The starting design is a 117-residue nanobody, modelled against a helix, the neighbouring strands and the basic C-terminal tail of the cell division protein SepF.

Target sequence: MNAKMVFKGLSKALGLSRDMDVNEFMSAAEAEDVDAMHDAADFYVKPISLQTEADVKIVEEELANKNIVLLNITPIARNPQKLKDAINALRQNVIKINGDIARISDNTILLTPSKVKIVKKKR

Starting binder: QLQLVESGGGLVQAGGSMRLSCAASGFSYDETIGWHRQAPGKQRELVAKIFLASTYYDDSVKGRFTISRDNTKNTVYLQMNSLKVEDTAVYYCAAEEWTGLSDDEYWGQGTQVTVSS

The two are predicted to dock like this:
Amino acid sequence: MNAKMVFKGLSKALGLSRDMDVNEFMSAAEAEDVDAMHDAADFYVKPISLQTEADVKIVEEELANKNIVLLNITPIARNPQKLKDAINALRQNVIKINGDIARISDNTILLTPSKVKIVKKKR
Amino acid sequence: QLQLVESGGGLVQAGGSMRLSCAASGFSYDETIGWHRQAPGKQRELVAKIFLASTYYDDSVKGRFTISRDNTKNTVYLQMNSLKVEDTAVYYCAAEEWTGLSDDEYWGQGTQVTVSS
Repeated sequence: MNAKMVFKGLSKALGLSRDMDVNEFMSAAEAEDVDAMHDAADFYVKPISLQTEADVKIVEEELANKNIVLLNITPIARNPQKLKDAINALRQNVIKINGDIARISDNTILLTPSKVKIVKKKR
Repeated sequence: QLQLVESGGGLVQAGGSMRLSCAASGFSYDETIGWHRQAPGKQRELVAKIFLASTYYDDSVKGRFTISRDNTKNTVYLQMNSLKVEDTAVYYCAAEEWTGLSDDEYWGQGTQVTVSS
């Protein structure tokens, strides 16, 4: 019986809604169980094009999976209001997860998950 | 023209409360505003930040500190309750303005908070 199955059963039996401190342990165990997901690399950088506002959810899912996103905003930039709304939604998400966001070129935004910070110019 | 000015610091007894203010002159609603603190001999650390309706708090202050924003006064507040001696630090307001090719950070001069036991 592997530790992942026993651990999940124990967490549920104790009435934990999510793996509290056990979540940190379970995240480490899940990382070992999903070593195949990280076998080729420790971290992934995902290029994504922001074509519609719906693509915001795709970016947010990648950040939740601890991936770094290079976001091409050229397709949506033709509509400045849609671009602003999408960027504001992403900025709010990044705050919640303690990630980071920066515009690194005219058409590219870098987004990072927790524990990855983007070095910024001090003014 | 862009300027951050902190106020409201001072001396307070442990268990007490204090509210810091950050007046954000020249900034718009497009910035993320945060409070950082630096205790003697320690690195500066993020305490809390706010963008629109979203907030983040360091684990050491959750449930005790509240960040809020009054857009009519262009001011961000940090309400600090149940203060501990460990909260003693210089508190800095910082802003990340979304204006160009790269996000820029702006920093205030800081306000001292001293929590006495």

Numbering runs sequentially along each chain and follows no antibody scheme. The binder's CDR2 lays F51, L52, S54 and Y56 along the target from N88 to N98, a mostly helical stretch. In CDR3, W98 sits between that helix and the strands, while residues 103 to 106 run beside the target's tail, K120 to R123. All structures and binding effects here are computed predictions, not measurements.

The first mutant combines F51→V and Y56→M. F51 lies against target N88, R91, Q92 and I95, and Y56 against target I95 and N98. If both are introduced, the predicted verdict is a large impairment. No reliable binding mode emerges, perhaps because two broad rings leave the helix together.

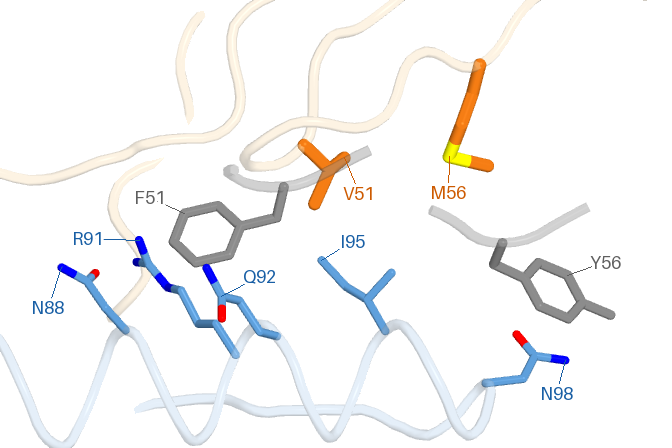
F51→V and Y56→M, with old side chains gray, new ones orange, and target N88, R91, Q92, I95 and N98 blue. Here and below, any dashes link polar atoms that lie close in one sampled model; the discussion ignores those that don't recur across predictions.

The next pairs F51→N, on the target helix, with E96→K, which replaces a salt bridge partner of target K120. With these changes, the binder is expected to bind far less tightly. Its placement is uncertain; lost ring contact and repulsion from K120 are both plausible causes.

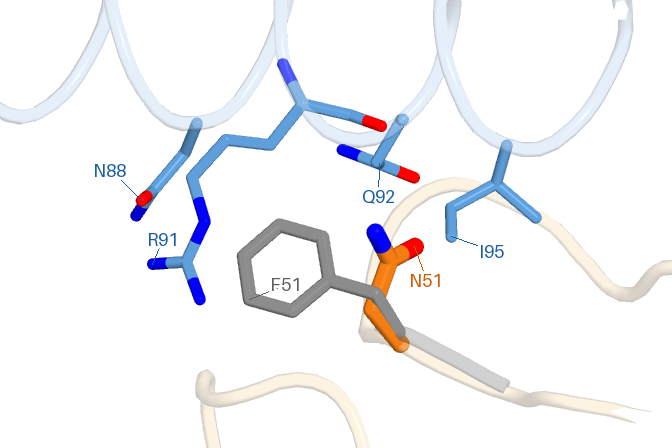
F51→N, overlaid on the earlier pose beside target N88, R91, Q92 and I95.

K49→Q, S54→L, W98→V and D104→Y come together. K49 and S54 touch target I95, W98 reaches target I87, R91, I101, A102, R103 and I109, and D104 pairs with target R123. The prediction is a large regression from the running best, with no dependable pose. Valine probably underfills the tryptophan's site, but no single change can be blamed.

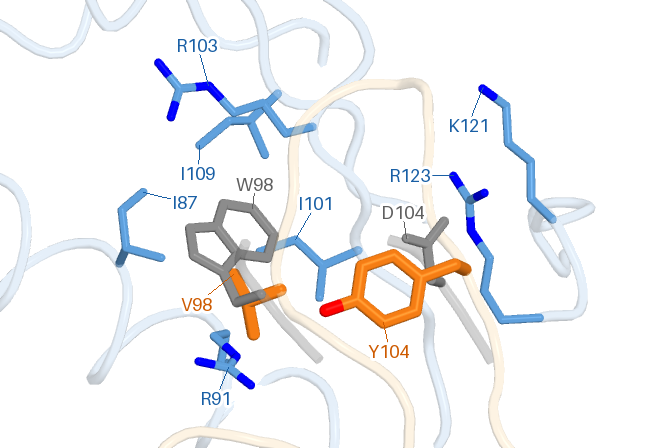
W98→V and D104→Y, overlaid on the earlier pose near target I87, I101, I109 and R123.

F51→W alone enlarges the ring resting on target N88, R91, Q92 and I95. If it is introduced, the computed verdict is a severe impairment. The binder finds no convincing position, suggesting that this site needs a particular size and shape, beyond mere aromatic character.

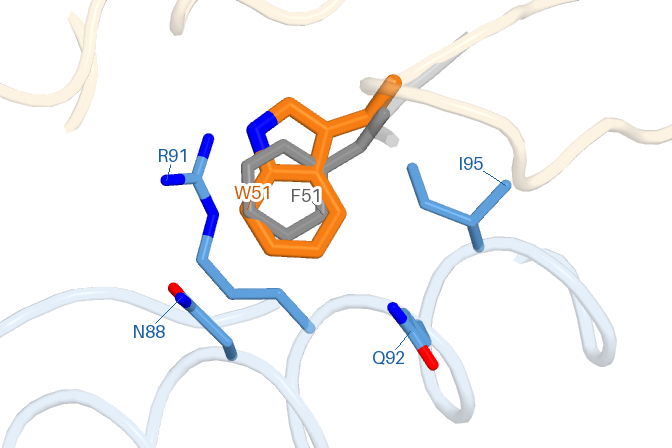
F51→W beside target N88, R91, Q92 and I95.

Another mutant carries D30→E, F51→I, T55→E and E105→Y. D30's backbone hydrogen-bonds to target R91, F51 covers the helix, T55 grazes target I95 and K96, and E105 lines the tail. With this set, binding is expected to be much weaker. The pose is unresolved; a branched isoleucine may substitute poorly for the flat ring, though the other changes could contribute.

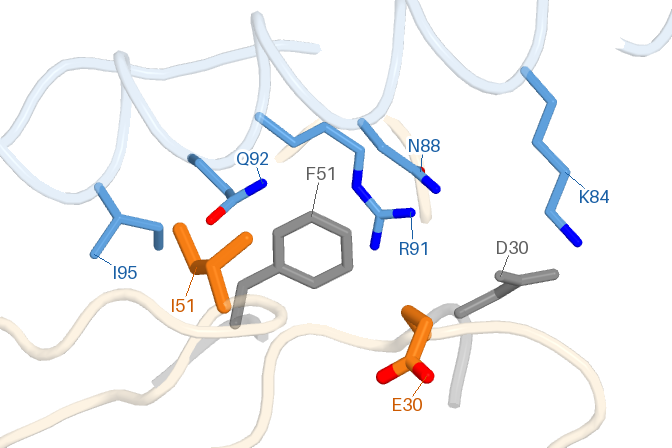
F51→I and D30→E, overlaid on the earlier pose near target K84, N88, R91, Q92 and I95.

T32→I and L101→P alter a CDR1 contact with target I95 and a CDR3 contact with target S105 and D106. The pair is a predicted improvement and becomes the running best. I32 still meets target I95, P101 makes a backbone hydrogen bond with target I104, and binder E105 gains contact with target K122. Isoleucine may better match its nonpolar neighbour, and proline may steady the loop against the strand, but their effects are not separated.

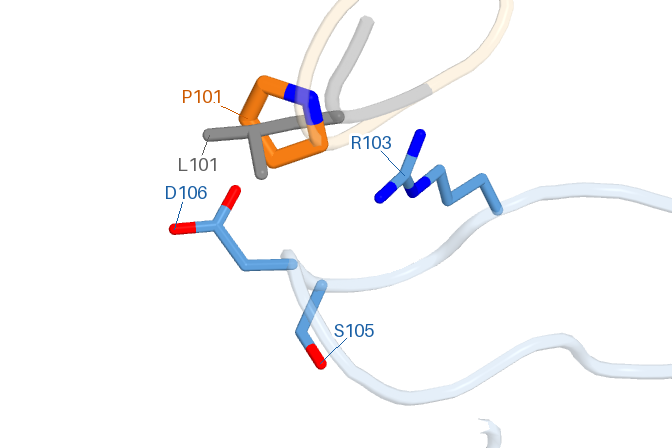
L101→P beside target R103, S105 and D106.

S54→A removes a hydroxyl that hydrogen-bonds to target Q92, from a residue also touching target I95 and K96. If it is introduced, the predicted verdict is improvement, and it is carried forward. Alanine keeps all three neighbours. The hydrogen bond may not have repaid the cost of taking the hydroxyl out of water.

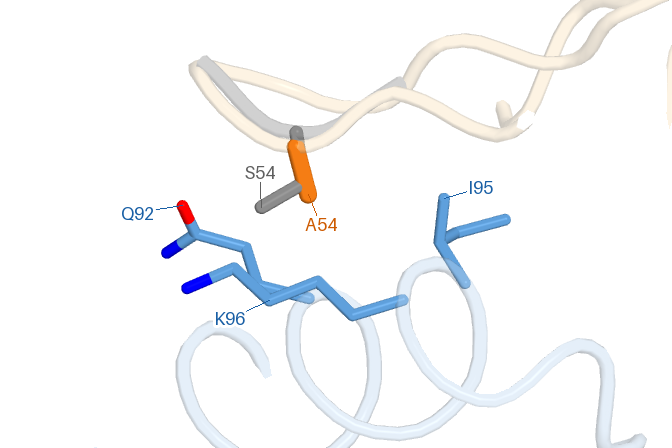
S54→A beside target Q92, I95 and K96.

Next are L52→E and E96→D. L52 leans on target N88 and Q92, while E96 bridges to target K120 near target D100. With both, the binder is expected to bind about as tightly, and neither is kept. E52 hydrogen-bonds to target Q92, D96 preserves the salt bridge, and binder K49 gains bonds to target N98 and G99. The contacts do not explain why these additions bring no benefit.

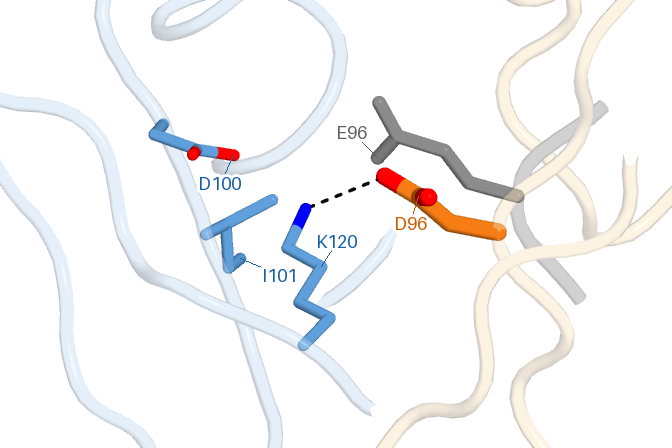
E96→D beside target D100, I101 and K120.

E31→L, I32→F, A54→G and Y56→I all face the helix. E31 skims target R91, the others touch target I95, and Y56 also hydrogen-bonds to target N98. This mutant is computed as a steep regression from the running best, without a trustworthy pose. Crowding at 32 or lost contact at 54 and 56 could spoil the fit around target I95.

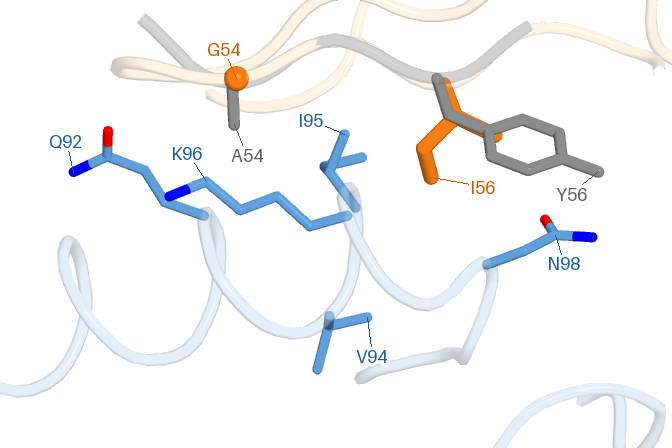
Y56→I and A54→G, overlaid on the earlier pose near target Q92, I95, K96 and N98.

F51→V, Y56→L, W98→P and D103→E replace the two rings along the helix, the ring between helix and strands, and a contact with target A102. If they are introduced, the predicted verdict is a large impairment. No clear arrangement results, plausibly because so much aromatic surface disappears at once.

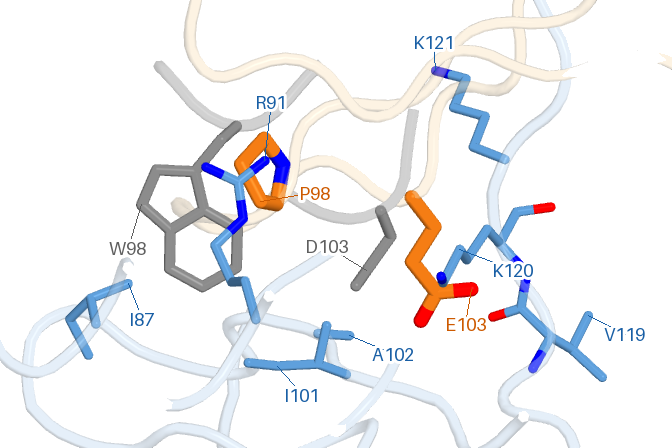
W98→P and D103→E, overlaid on the earlier pose near target I87, I101, A102 and K120.

D104→H changes the salt bridge partner of target R123. With it, binding is expected to be about as tight, so D104 stays. Histidine lies against the arginine and hydrogen-bonds to it, which suggests that a polar contact can stand in for the charge pair.

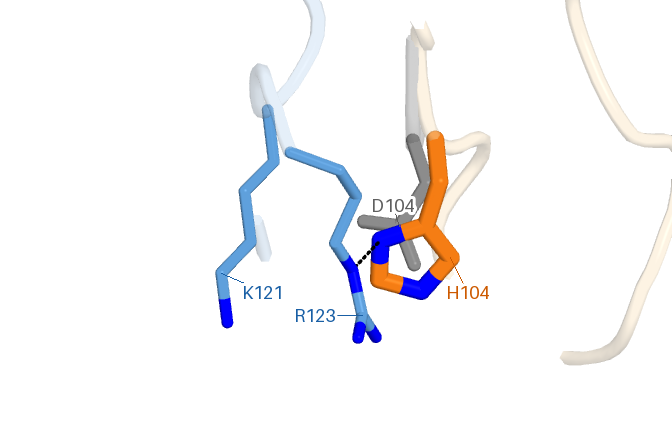
D104→H beside target K121 and R123.

D103→Q lengthens and neutralises a side chain touching target A102. It is predicted to be roughly level with the running best and is not retained. Q103 instead meets target K120 and pairs its backbone with target K121, apparently an even trade.

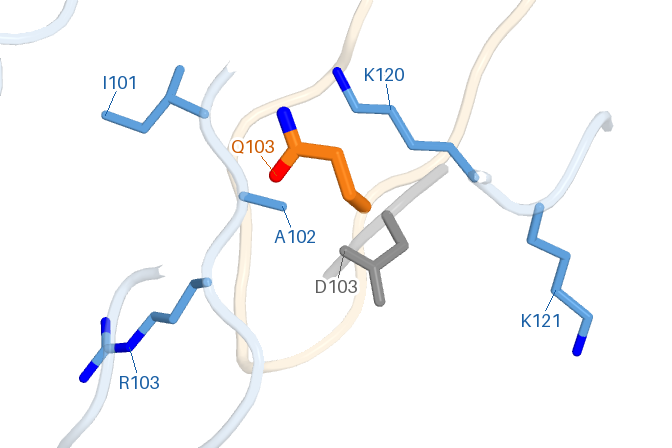
D103→Q near target A102, R103, K120 and K121.

E31→D, L52→D, A54→S and D104→Y follow. E31 lightly brushes target R91, L52 and A54 touch target Q92, and D104 pairs with target R123. If these are introduced, the computed verdict is a large impairment. D52 hydrogen-bonds to target Q92 and Y104 rests on target K121 and R123, but the salt bridge is gone, and binder K49 replaces Y56 in bonding to target N98. Restoring serine and losing the polar contact at 104 may both cost something.

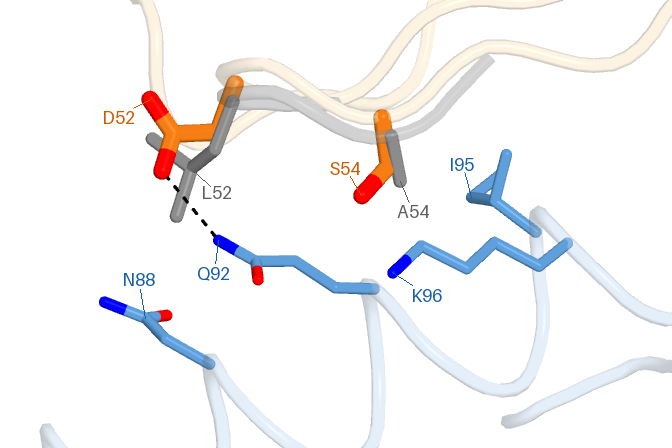
A54→S and L52→D beside target N88, Q92, I95 and K96.

Another set is A53→D, E96→D, D103→T and E105→R. A53 just reaches target Q92, E96 bridges to target K120, D103 touches target A102, and E105 lies against target K120 and K122. With these changes, the binder is expected to bind more tightly, and all four enter the running best. T103 now hydrogen-bonds to the backbones of target R103 and K121, while D96 keeps the salt bridge and R105 the backbone bonds to the tail. Binder I32 and K49 gain contacts with target R91 and N98 respectively. Threonine linking strand and tail is a plausible source of the gain, though it is not tested alone.

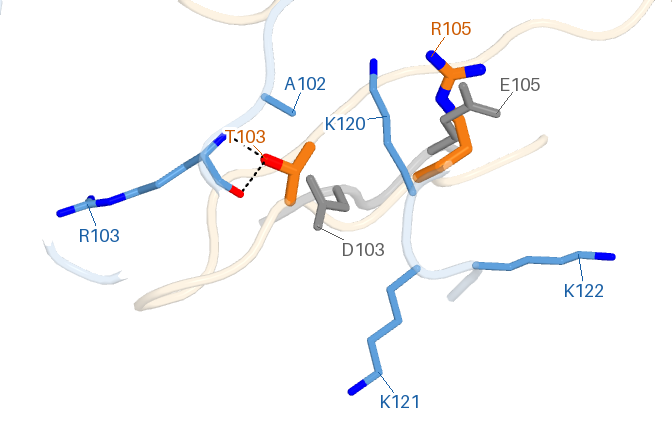
D103→T and E105→R near target A102, R103, K120, K121 and K122.

R105→S removes a positive charge near target K120, at a residue whose backbone pairs with target K121 and R123. The prediction is essentially no change from the running best, which keeps R105. Serine holds the same backbone bonds while nearby CDR3 contacts shuffle, so this position probably works mainly through its main chain.

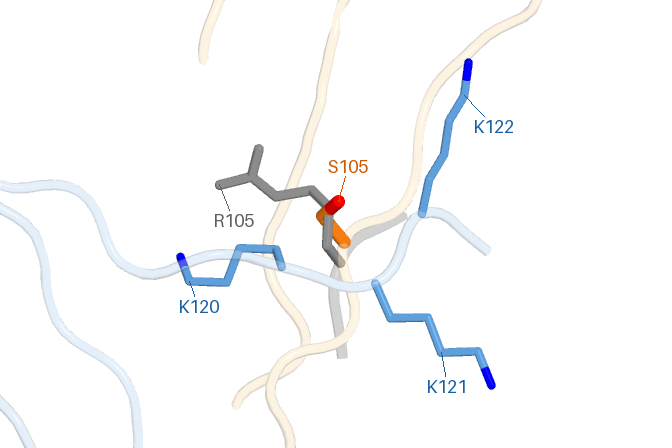
R105→S beside target K120, K121 and K122.

Y56→I, now alone, replaces a ring that touches target I95 and hydrogen-bonds to target N98. If it is introduced, the predicted verdict is impairment. Isoleucine reaches both residues but cannot make that bond, and binder K49 loses its bonds to target N98 and G99. Tyrosine seems to support a small polar network at the helix's end.

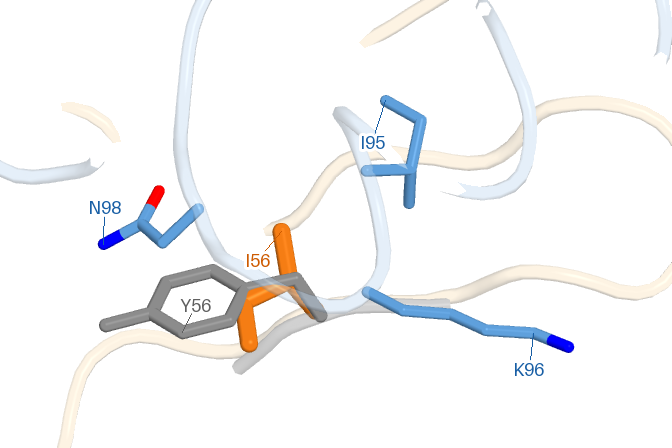
Y56→I beside target I95, K96 and N98.

A54→Q puts a longer, polar side chain where alanine meets target Q92, I95 and K96. With it, the binder is expected to bind about as tightly, and A54 stays. The neighbours are unchanged, suggesting room for extra length but no reward for it.

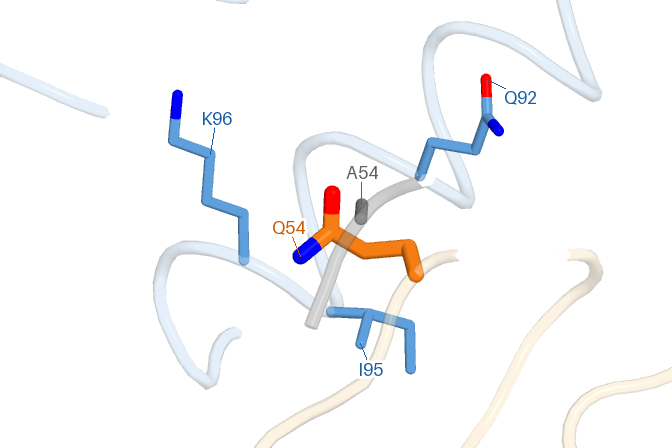
A54→Q beside target Q92, I95 and K96.

L52→E returns by itself, replacing a leucine that now touches target Q92. It is a predicted improvement on the running best and is kept. Binder E52 and D53 both hydrogen-bond to that glutamine, whose amide suits carboxylate partners. The earlier mutant with E52 was neutral and lacked D53, so the benefit may depend on the surrounding sequence.

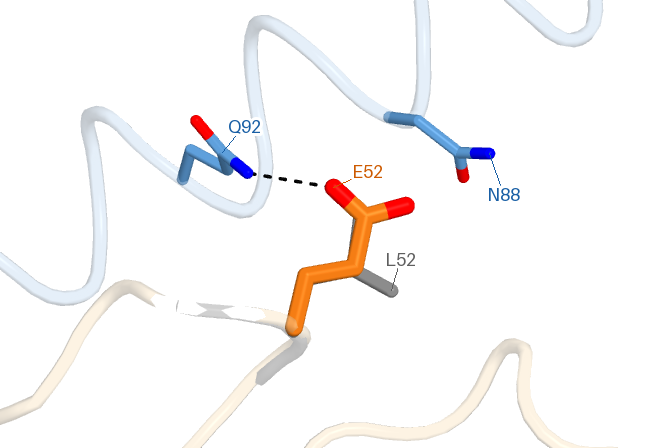
L52→E beside target N88 and Q92.

D104→W places a bulky ring where aspartate pairs with target R123. If it is introduced, the computed verdict is a large impairment. Tryptophan finds no lasting partner, and binder I32, K49 and D96 lose contacts with target R91, G99 and K120 respectively. Losing the hold on R123 may shift the wider interface.

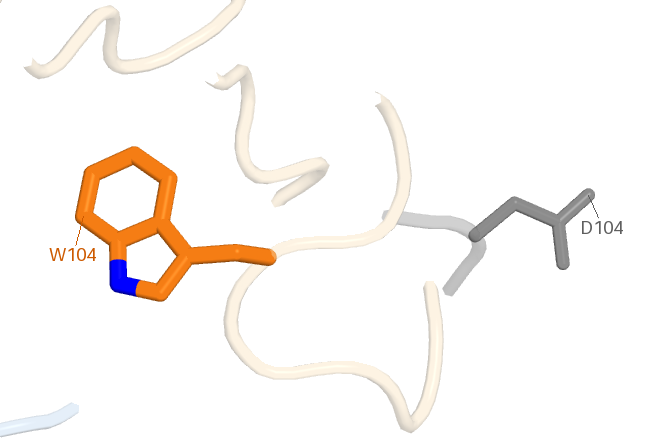
D104→W, with the earlier binder overlaid on the new pose and no target residue near enough to draw.

The best design overall carries T32→I, L52→E, A53→D, S54→A, E96→D, L101→P, D103→T and E105→R. It is predicted to bind far better than the start, with a confidently modelled interface.

Final binder: QLQLVESGGGLVQAGGSMRLSCAASGFSYDEIIGWHRQAPGKQRELVAKIFEDATYYDDSVKGRFTISRDNTKNTVYLQMNSLKVEDTAVYYCAADEWTGPSTDRYWGQGTQVTVSS

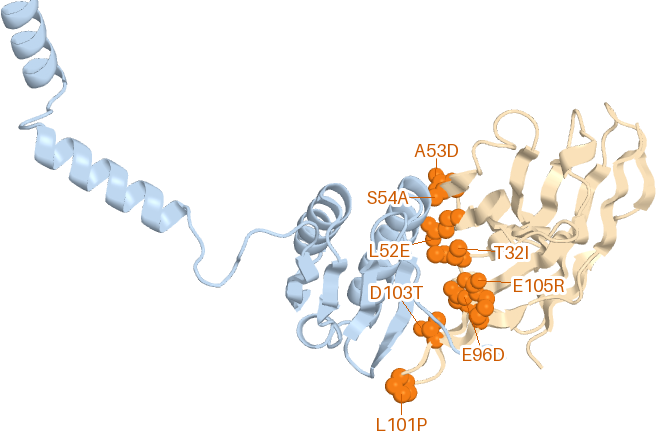
The final complex, with the target pale blue, the binder pale orange and changed side chains as orange spheres.

The predictions favor a binder that covers the target helix with well-fitted side chains and joins the strands and tail through backbone hydrogen bonds. Along the helix, they favor phenylalanine at binder position 51 and tyrosine at 56, with K49 bonding nearby. Alanine or glutamine serves at 54, and glutamate at 52, beside D53, offers target Q92 a polar partner. Binder W98 fills the space between helix and strands, although it is only ever replaced alongside other changes. Likewise, binder I32, P101 and T103 belong to favorable combinations without individual proof.

Toward the tail, the best modelled designs keep an acid at binder position 96 for target K120 and a polar partner, aspartate or histidine, at 104 for target R123. Position 105 tolerates different side chains while its backbone stays paired. The predictions argue against replacing binder F51, even with a larger ring, against trading Y56 for an aliphatic residue, and against tryptophan at 104.